Changing a minibinder against a Paenibacillus serine kinase

The target, a Paenibacillus serine kinase or one domain of it: MVNHKVTVLNQMGLHTRPVKEIVKTAGGFRSEILIKRETKTANAKSFVSTIALGAARGTELLLTAEGEDEEQALREIVELFENKFGED

The starting binder, 65 residues long: SDDEEEDENEPLTLDSFLRRGKRAERRVARIREANGGKKTPASMAAIDRILDRFGNWLERQAAKQ

Modelled complex:
Amino acid sequence: MVNHKVTVLNQMGLHTRPVKEIVKTAGGFRSEILIKRETKTANAKSFVSTIALGAARGTELLLTAEGEDEEQALREIVELFENKFGED
Amino acid sequence: SDDEEEDENEPLTLDSFLRRGKRAERRVARIREANGGKKTPASMAAIDRILDRFGNWLERQAAKQ
Repeated sequence: MVNHKVTVLNQMGLHTRPVKEIVKTAGGFRSEILIKRETKTANAKSFVSTIALGAARGTELLLTAEGEDEEQALREIVELFENKFGED
Repeated sequence: SDDEEEDENEPLTLDSFLRRGKRAERRVARIREANGGKKTPASMAAIDRILDRFGNWLERQAAKQ
């Protein structure tokens, strides 16, 4: 299992378009990928679960990945956050 | 025309959100299973369209509130 802390950097936060990108990317990996916000945990492969986090700009999140492709999965999801989901 | 699944005017409620969200997730899951878990341009484009349809409905209805 690997983990990495990220911050929501895009102005609008985790609204539908960033969540779509997260779910689309995460679904291409075999690993379980979780997004943790304080006491909430979302499955990054689930649009409903992830959008429900309601993570605004500036929110700190913990990403975890566990599986045969965990390192690549984590790297690609981290890159989405760092690139502001192609927004801004 | 077969538009039963695309009532663009359905109001946003907890029920409609969960029902449409779970439907979108099931469709995405079927595409991934049909492709054996492979990421192909065609499968990713199909997933993109499904998620866009749900996301666009959600944003439109949320904006009316």

The largely helical target site combines positive Lys20 and Lys24, polar His15, Thr16 and Ser46, and nonpolar Val23, Phe47, Val48, Ile51 and Ala52. The binder faces it with Phe17, Glu25 and Arg32 on its first helix, Lys39 in a loop, and positions 44 to 59 on its second helix. All structures and binding effects here are computed, not measured. The baseline is the best design so far, and residues are the binder's unless marked as the target's.

Could you tell me whether p.Asp48Ala/p.Leu51Pro/p.Phe54Val loses or gains affinity relative to the baseline? It loses a great deal of predicted affinity, and no reliable pose emerges. In the baseline, Asp48 forms salt bridges with target Lys20 and Lys24, while Leu51 and Phe54 rest against target Phe47. Lost charge, reduced packing and a helix-breaking proline could each contribute.

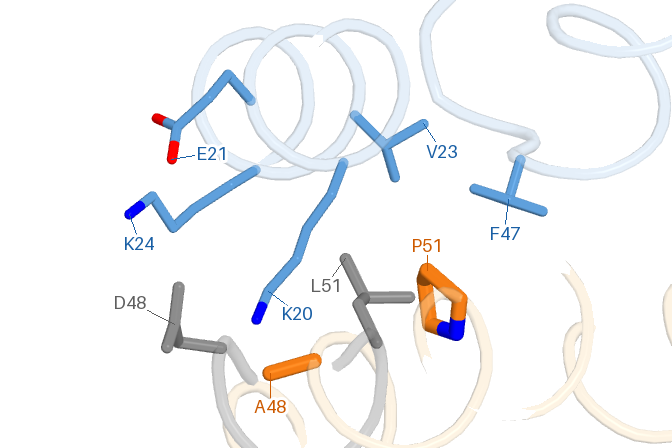
p.Leu51Pro/p.Asp48Ala near target Lys20, Lys24 and Phe47, with old side chains gray, new ones orange and target residues blue. These views use one predicted model apiece and draw its polar contacts as dashes; the text goes by what most predictions agree on, which may be fewer bonds.

Suppose p.Glu25Tyr/p.Asp48Thr is introduced: what happens to binding? It is predicted to weaken sharply, leaving the pose uncertain. Glu25 hydrogen-bonds to target Ser46 and the backbone of target Phe47 and Val48. Tyrosine probably cannot copy that arrangement, and threonine lacks the charge of Asp48.

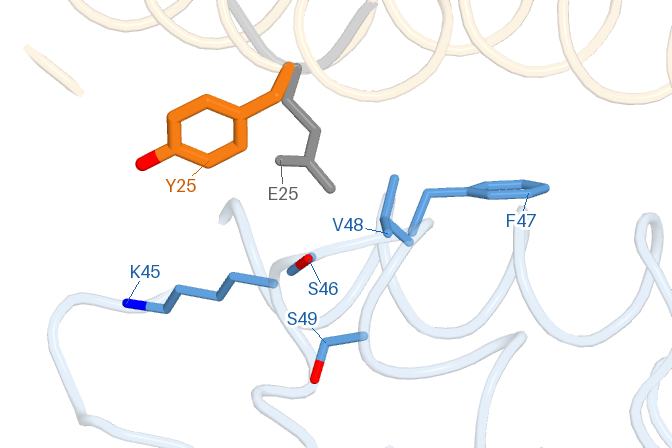
p.Glu25Tyr, overlaid on the baseline pose, near target Ser46, Phe47 and Val48.

Can p.Gly21Lys/p.Asp52Asn out-bind the baseline? No, it is predicted to fall far short, with no dependable placement. Lysine may crowd the spot where Gly21 grazes target Val48, and neutral asparagine cannot keep Asp52's salt bridge to target Lys20.

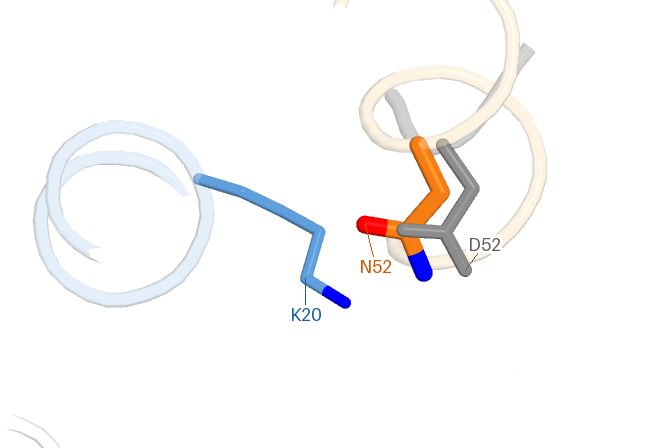
p.Asp52Asn, overlaid on the baseline pose, near target Lys20.

Does p.Asp48Trp lose or gain affinity? Predicted affinity drops steeply, and the pose is unresolved. A bulky, neutral ring seems a poor substitute for a carboxylate pairing with two target lysines.

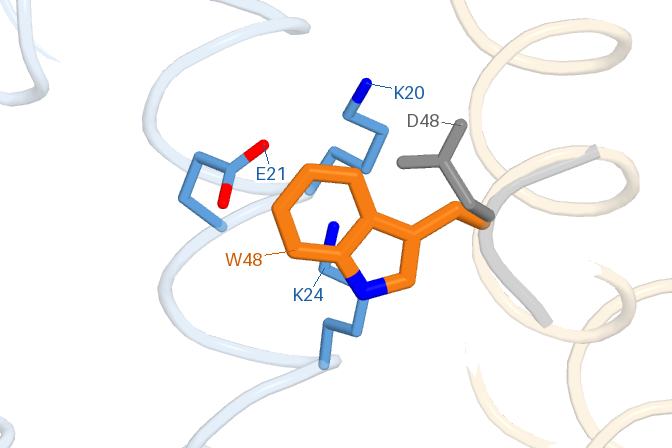
p.Asp48Trp, overlaid on the baseline pose, near target Lys20, Glu21 and Lys24.

What happens if the binder carries p.Arg32Trp/p.Gly55Asp/p.Glu59Asp? Binding is expected to weaken. Trp32 lies against target Gly27 and Gly28 but lacks arginine's hydrogen bond to the target Val23 backbone. The shorter Asp59 gives up hydrogen bonds to target His15 and Thr16, although Asp55 gains one to that threonine. Elsewhere, Lys39 pairs with target Glu76, while Asp48 loses target Lys20 and Phe17 loses target Val48. The losses apparently outweigh the gains.

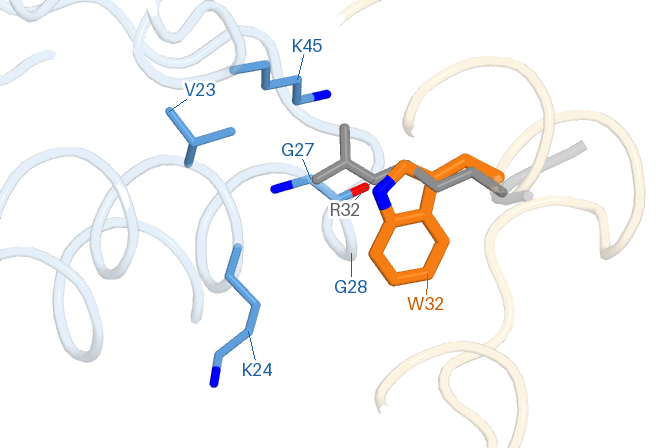
p.Arg32Trp near target Val23, Gly27 and Gly28.

Can p.Lys22Gln beat the baseline? No, the prediction is roughly a tie, so the baseline stays. Either side chain only brushes target Val48, which may explain the tolerance. Leu51 loses its contact with target Val23 at no evident cost.

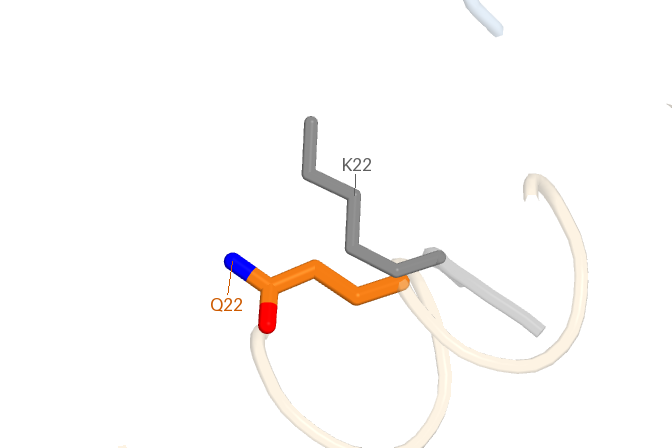
p.Lys22Gln, with no target residue close enough to draw.

Is affinity lost or gained with p.Phe17Trp? A large loss is predicted, without a trustworthy pose. Phe17 sits against target Val48 and Ile51, and tryptophan's larger ring system may not fit there.

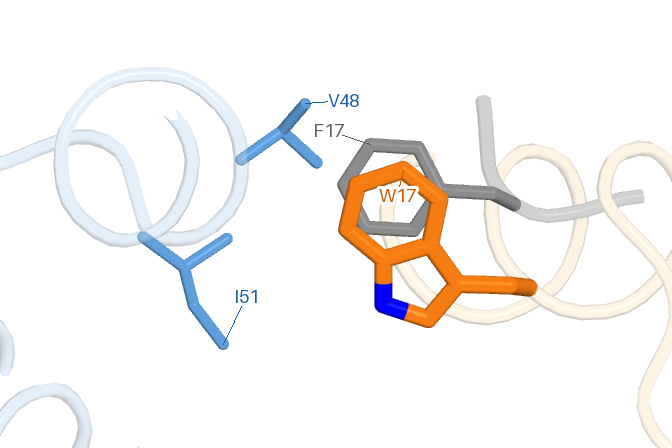
p.Phe17Trp near target Val48 and Ile51.

Suppose the change is p.Arg32Pro: how does binding respond? It is predicted to weaken greatly. Proline loses the hydrogen bond to target Val23 and only skims target Gly27 and Phe29. New contacts form elsewhere, including Ile47 with target Lys24, but Glu25 loses its bond to target Phe47 and Asp48 parts from target Lys20. Proline may distort the first helix and shift the interface.

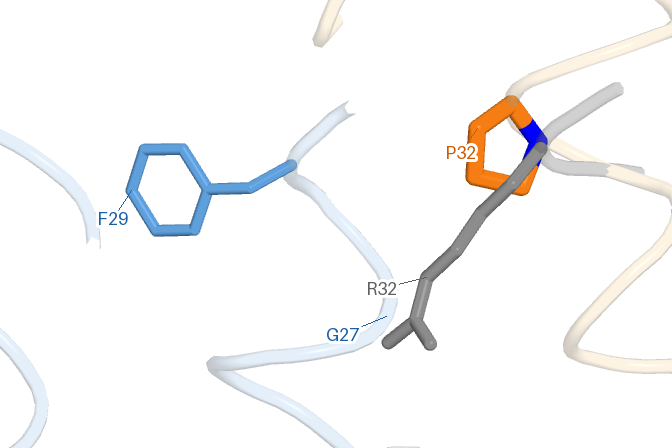
p.Arg32Pro near target Gly27 and Phe29, with the old binder overlaid on the new pose.

Can p.Met44Tyr/p.Leu51Tyr out-bind the baseline? Yes, it is predicted to, and it becomes the baseline. Both tyrosines keep their predecessors' partners: target Lys24 for position 44, and target Lys20, Val23 and Phe47 for position 51. Arg32's backbone hydrogen bond moves from target Val23 to Lys24. The rings may cover more surface, but this trial cannot separate their effects.

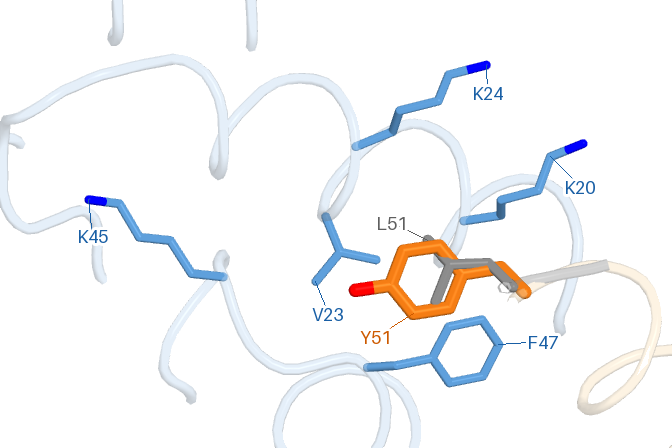
p.Leu51Tyr near target Lys20, Val23 and Phe47.

Does p.Phe17Met/p.Gly21Val/p.Asp52Tyr/p.Leu58Gln lose or gain affinity? The modelled loss is large, and no convincing complex forms. Plausible causes include removing the ring against target Val48 and Ile51 and the charge facing target Lys20. Added bulk at 21 and replacing the leucine against target Thr16 may also matter.

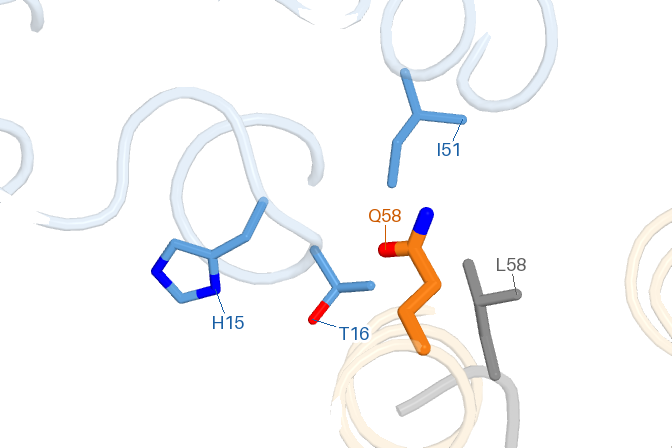
p.Leu58Gln, overlaid on the baseline pose, near target His15, Thr16 and Ile51.

What happens to binding if p.Tyr44Glu is introduced? It is predicted to improve, and the change joins the baseline. Tyrosine leans on target Lys24, whereas glutamate forms a salt bridge with it. Tyr51 now touches that lysine too, and Asp48 is no longer close to the like charge of target Glu21. Better charge matching is the likely reason.

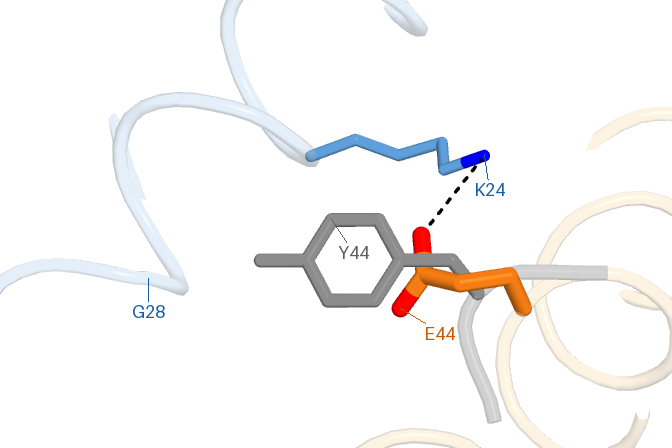
p.Tyr44Glu near target Lys24 and Gly28.

Can p.Gly21Tyr/p.Arg32Gln/p.Gly55Ser surpass the baseline? No, predicted binding is far weaker, and the placement is uncertain. Gly21 and Gly55 lie just within reach of target Val48 and Thr16, respectively, so larger residues may intrude. Glutamine may also fail to replace Arg32 against target Gly27.

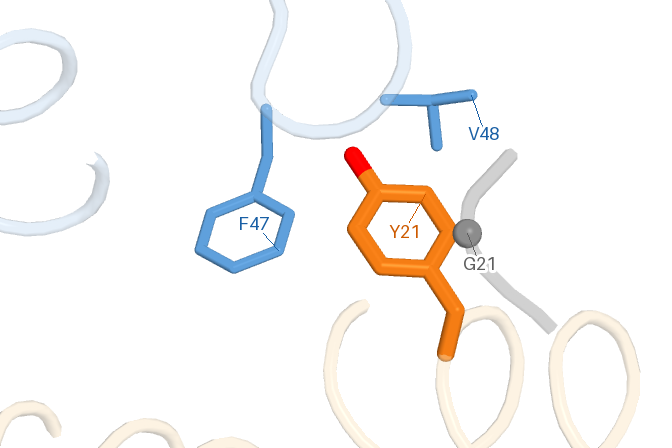
p.Gly21Tyr near target Phe47 and Val48.

Could you say whether p.Glu25Met/p.Leu58Ser loses or gains affinity? It loses heavily in the prediction and has no settled pose. Methionine cannot reproduce Glu25's hydrogen bonds to target Ser46, Phe47 and Val48. Leu58 now only grazes target Thr16 and Ile51, though its replacement could still contribute.

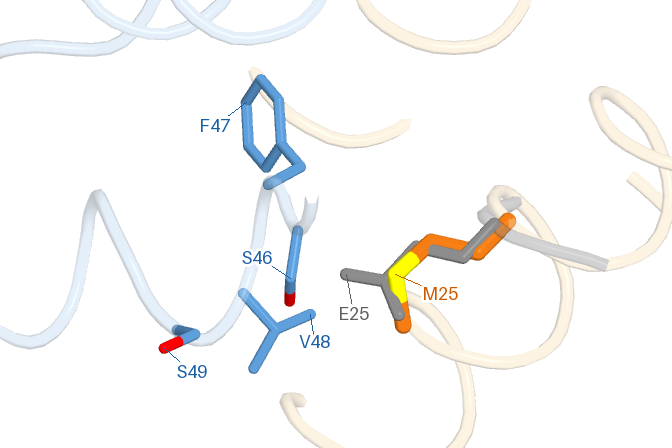
p.Glu25Met near target Ser46, Phe47 and Val48.

Suppose the binder receives p.Lys22Gln/p.Glu25Asp/p.Ala45Arg: what follows? Binding is expected to improve, and all three changes carry forward. Asp25 keeps glutamate's hydrogen bonds and also nestles against target Phe47, while Phe17 reaches target Ala52. Gln22 remains marginal and Arg45 has no lasting target contact. The shorter acid may draw the first helix closer, but it is not tested alone.

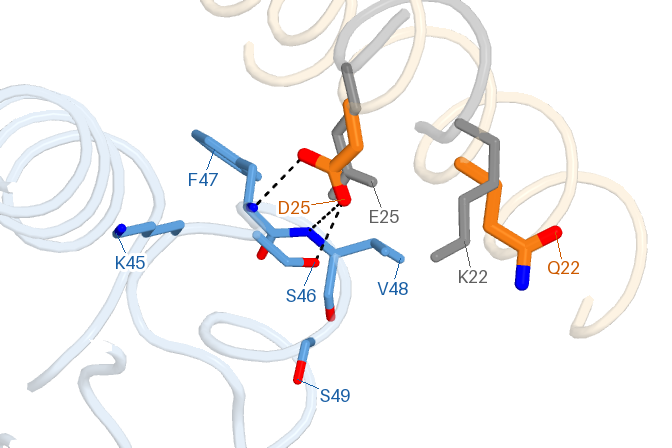
p.Glu25Asp/p.Lys22Gln with target Ser46, Phe47 and Val48.

Can p.Phe17Tyr/p.Gln22Gly/p.Asp48Phe/p.Glu59Asp out-bind the baseline? No, it is computed to fall far behind, without a reliable pose. Phe48 cannot form salt bridges with target Lys20 and Lys24. In addition, Tyr17 brings a hydroxyl to a nonpolar patch, glycine may loosen the first helix, and Asp59 may be too short to bond with target Thr16.

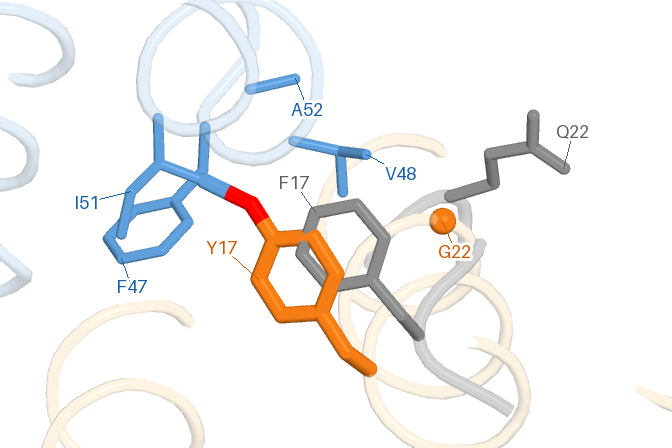
p.Phe17Tyr/p.Gln22Gly with target Val48, Ile51 and Ala52.

Does p.Leu14Asp/p.Ala42Glu/p.Tyr51Leu/p.Phe54Tyr lose or gain affinity? It gains predicted affinity and becomes the baseline. The restored Leu51 keeps target Lys20 and Phe47 but gives up target Val23 and Lys24. Tyr54 stays against target Phe47, Asp25 loses its packing there, and Asp48 adds packing against target Lys20. Neither Asp14 nor Glu42 steadily touches the target. These contacts do not clearly explain the gain.

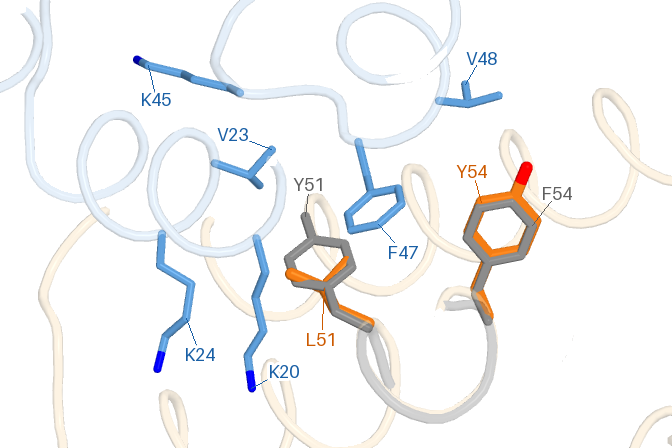
p.Tyr51Leu/p.Phe54Tyr near target Lys20, Val23 and Phe47.

What happens if p.Asp3Glu/p.Asp15Glu/p.Gln22Lys is introduced? Little change in binding is predicted, so the baseline stands. Positions 3 and 15 keep their charge and have no steady target partner, and position 22 still only brushes target Val48. Extra contact between Asp52 and target Lys20 brings no clear benefit.

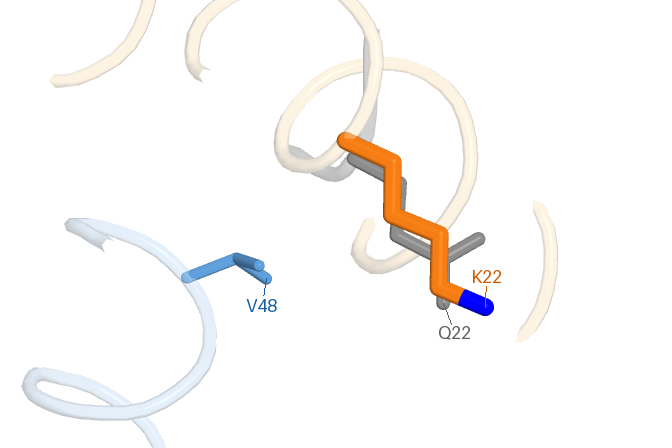
p.Gln22Lys near target Val48.

Can p.Asp48Arg out-bind the baseline? No, predicted binding is much weaker, with no dependable pose. Arginine puts a positive charge where aspartate pairs with target Lys20 and Lys24, probably turning attraction into repulsion.

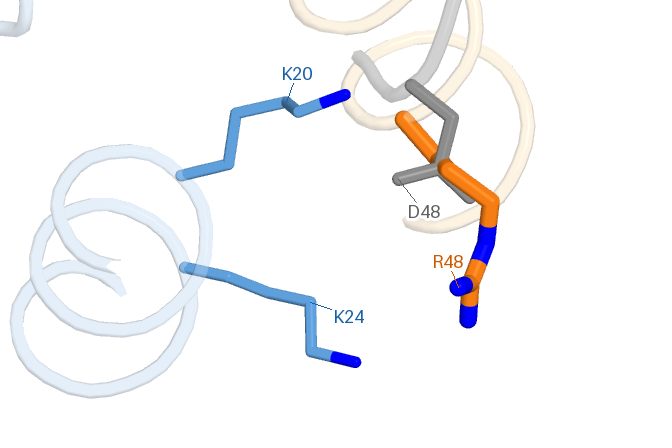
p.Asp48Arg near target Lys20 and Lys24.

The best design overall carries p.Leu14Asp/p.Lys22Gln/p.Glu25Asp/p.Ala42Glu/p.Met44Glu/p.Ala45Arg/p.Phe54Tyr. Its interface is modelled with confidence, and it is predicted to bind far better than the start.

Its sequence: SDDEEEDENEPLTDDSFLRRGQRADRRVARIREANGGKKTPESERAIDRILDRYGNWLERQAAKQ

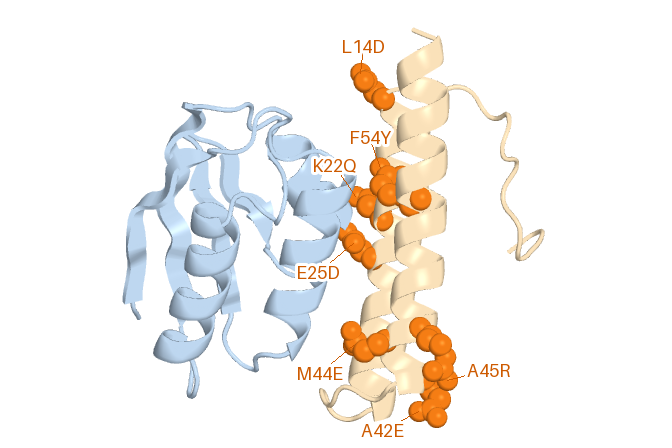
The final complex, with the target pale blue, the binder pale orange and side chains that differ from the start as orange spheres.

The predictions favor acids facing target Lys20 and Lys24: Glu44, Asp48 and Asp52, with single changes supporting the first two. They also favor a carboxylate at 25 for target Ser46 and the neighboring backbone, and phenylalanine at 17 for target Val48, Ile51 and Ala52. Leucine or tyrosine at 51 and an aromatic ring at 54 cover target Phe47, while Arg32 and Glu59 hydrogen-bond to the target Val23 backbone and target Thr16, respectively.

The predictions disfavor tryptophan or arginine at 48, tryptophan at 17 and proline in the helices. Removing the acid at 25 or 52, shortening Glu59, replacing Leu58 or enlarging Gly21 or Gly55 also looks risky, although that evidence comes only from combined changes.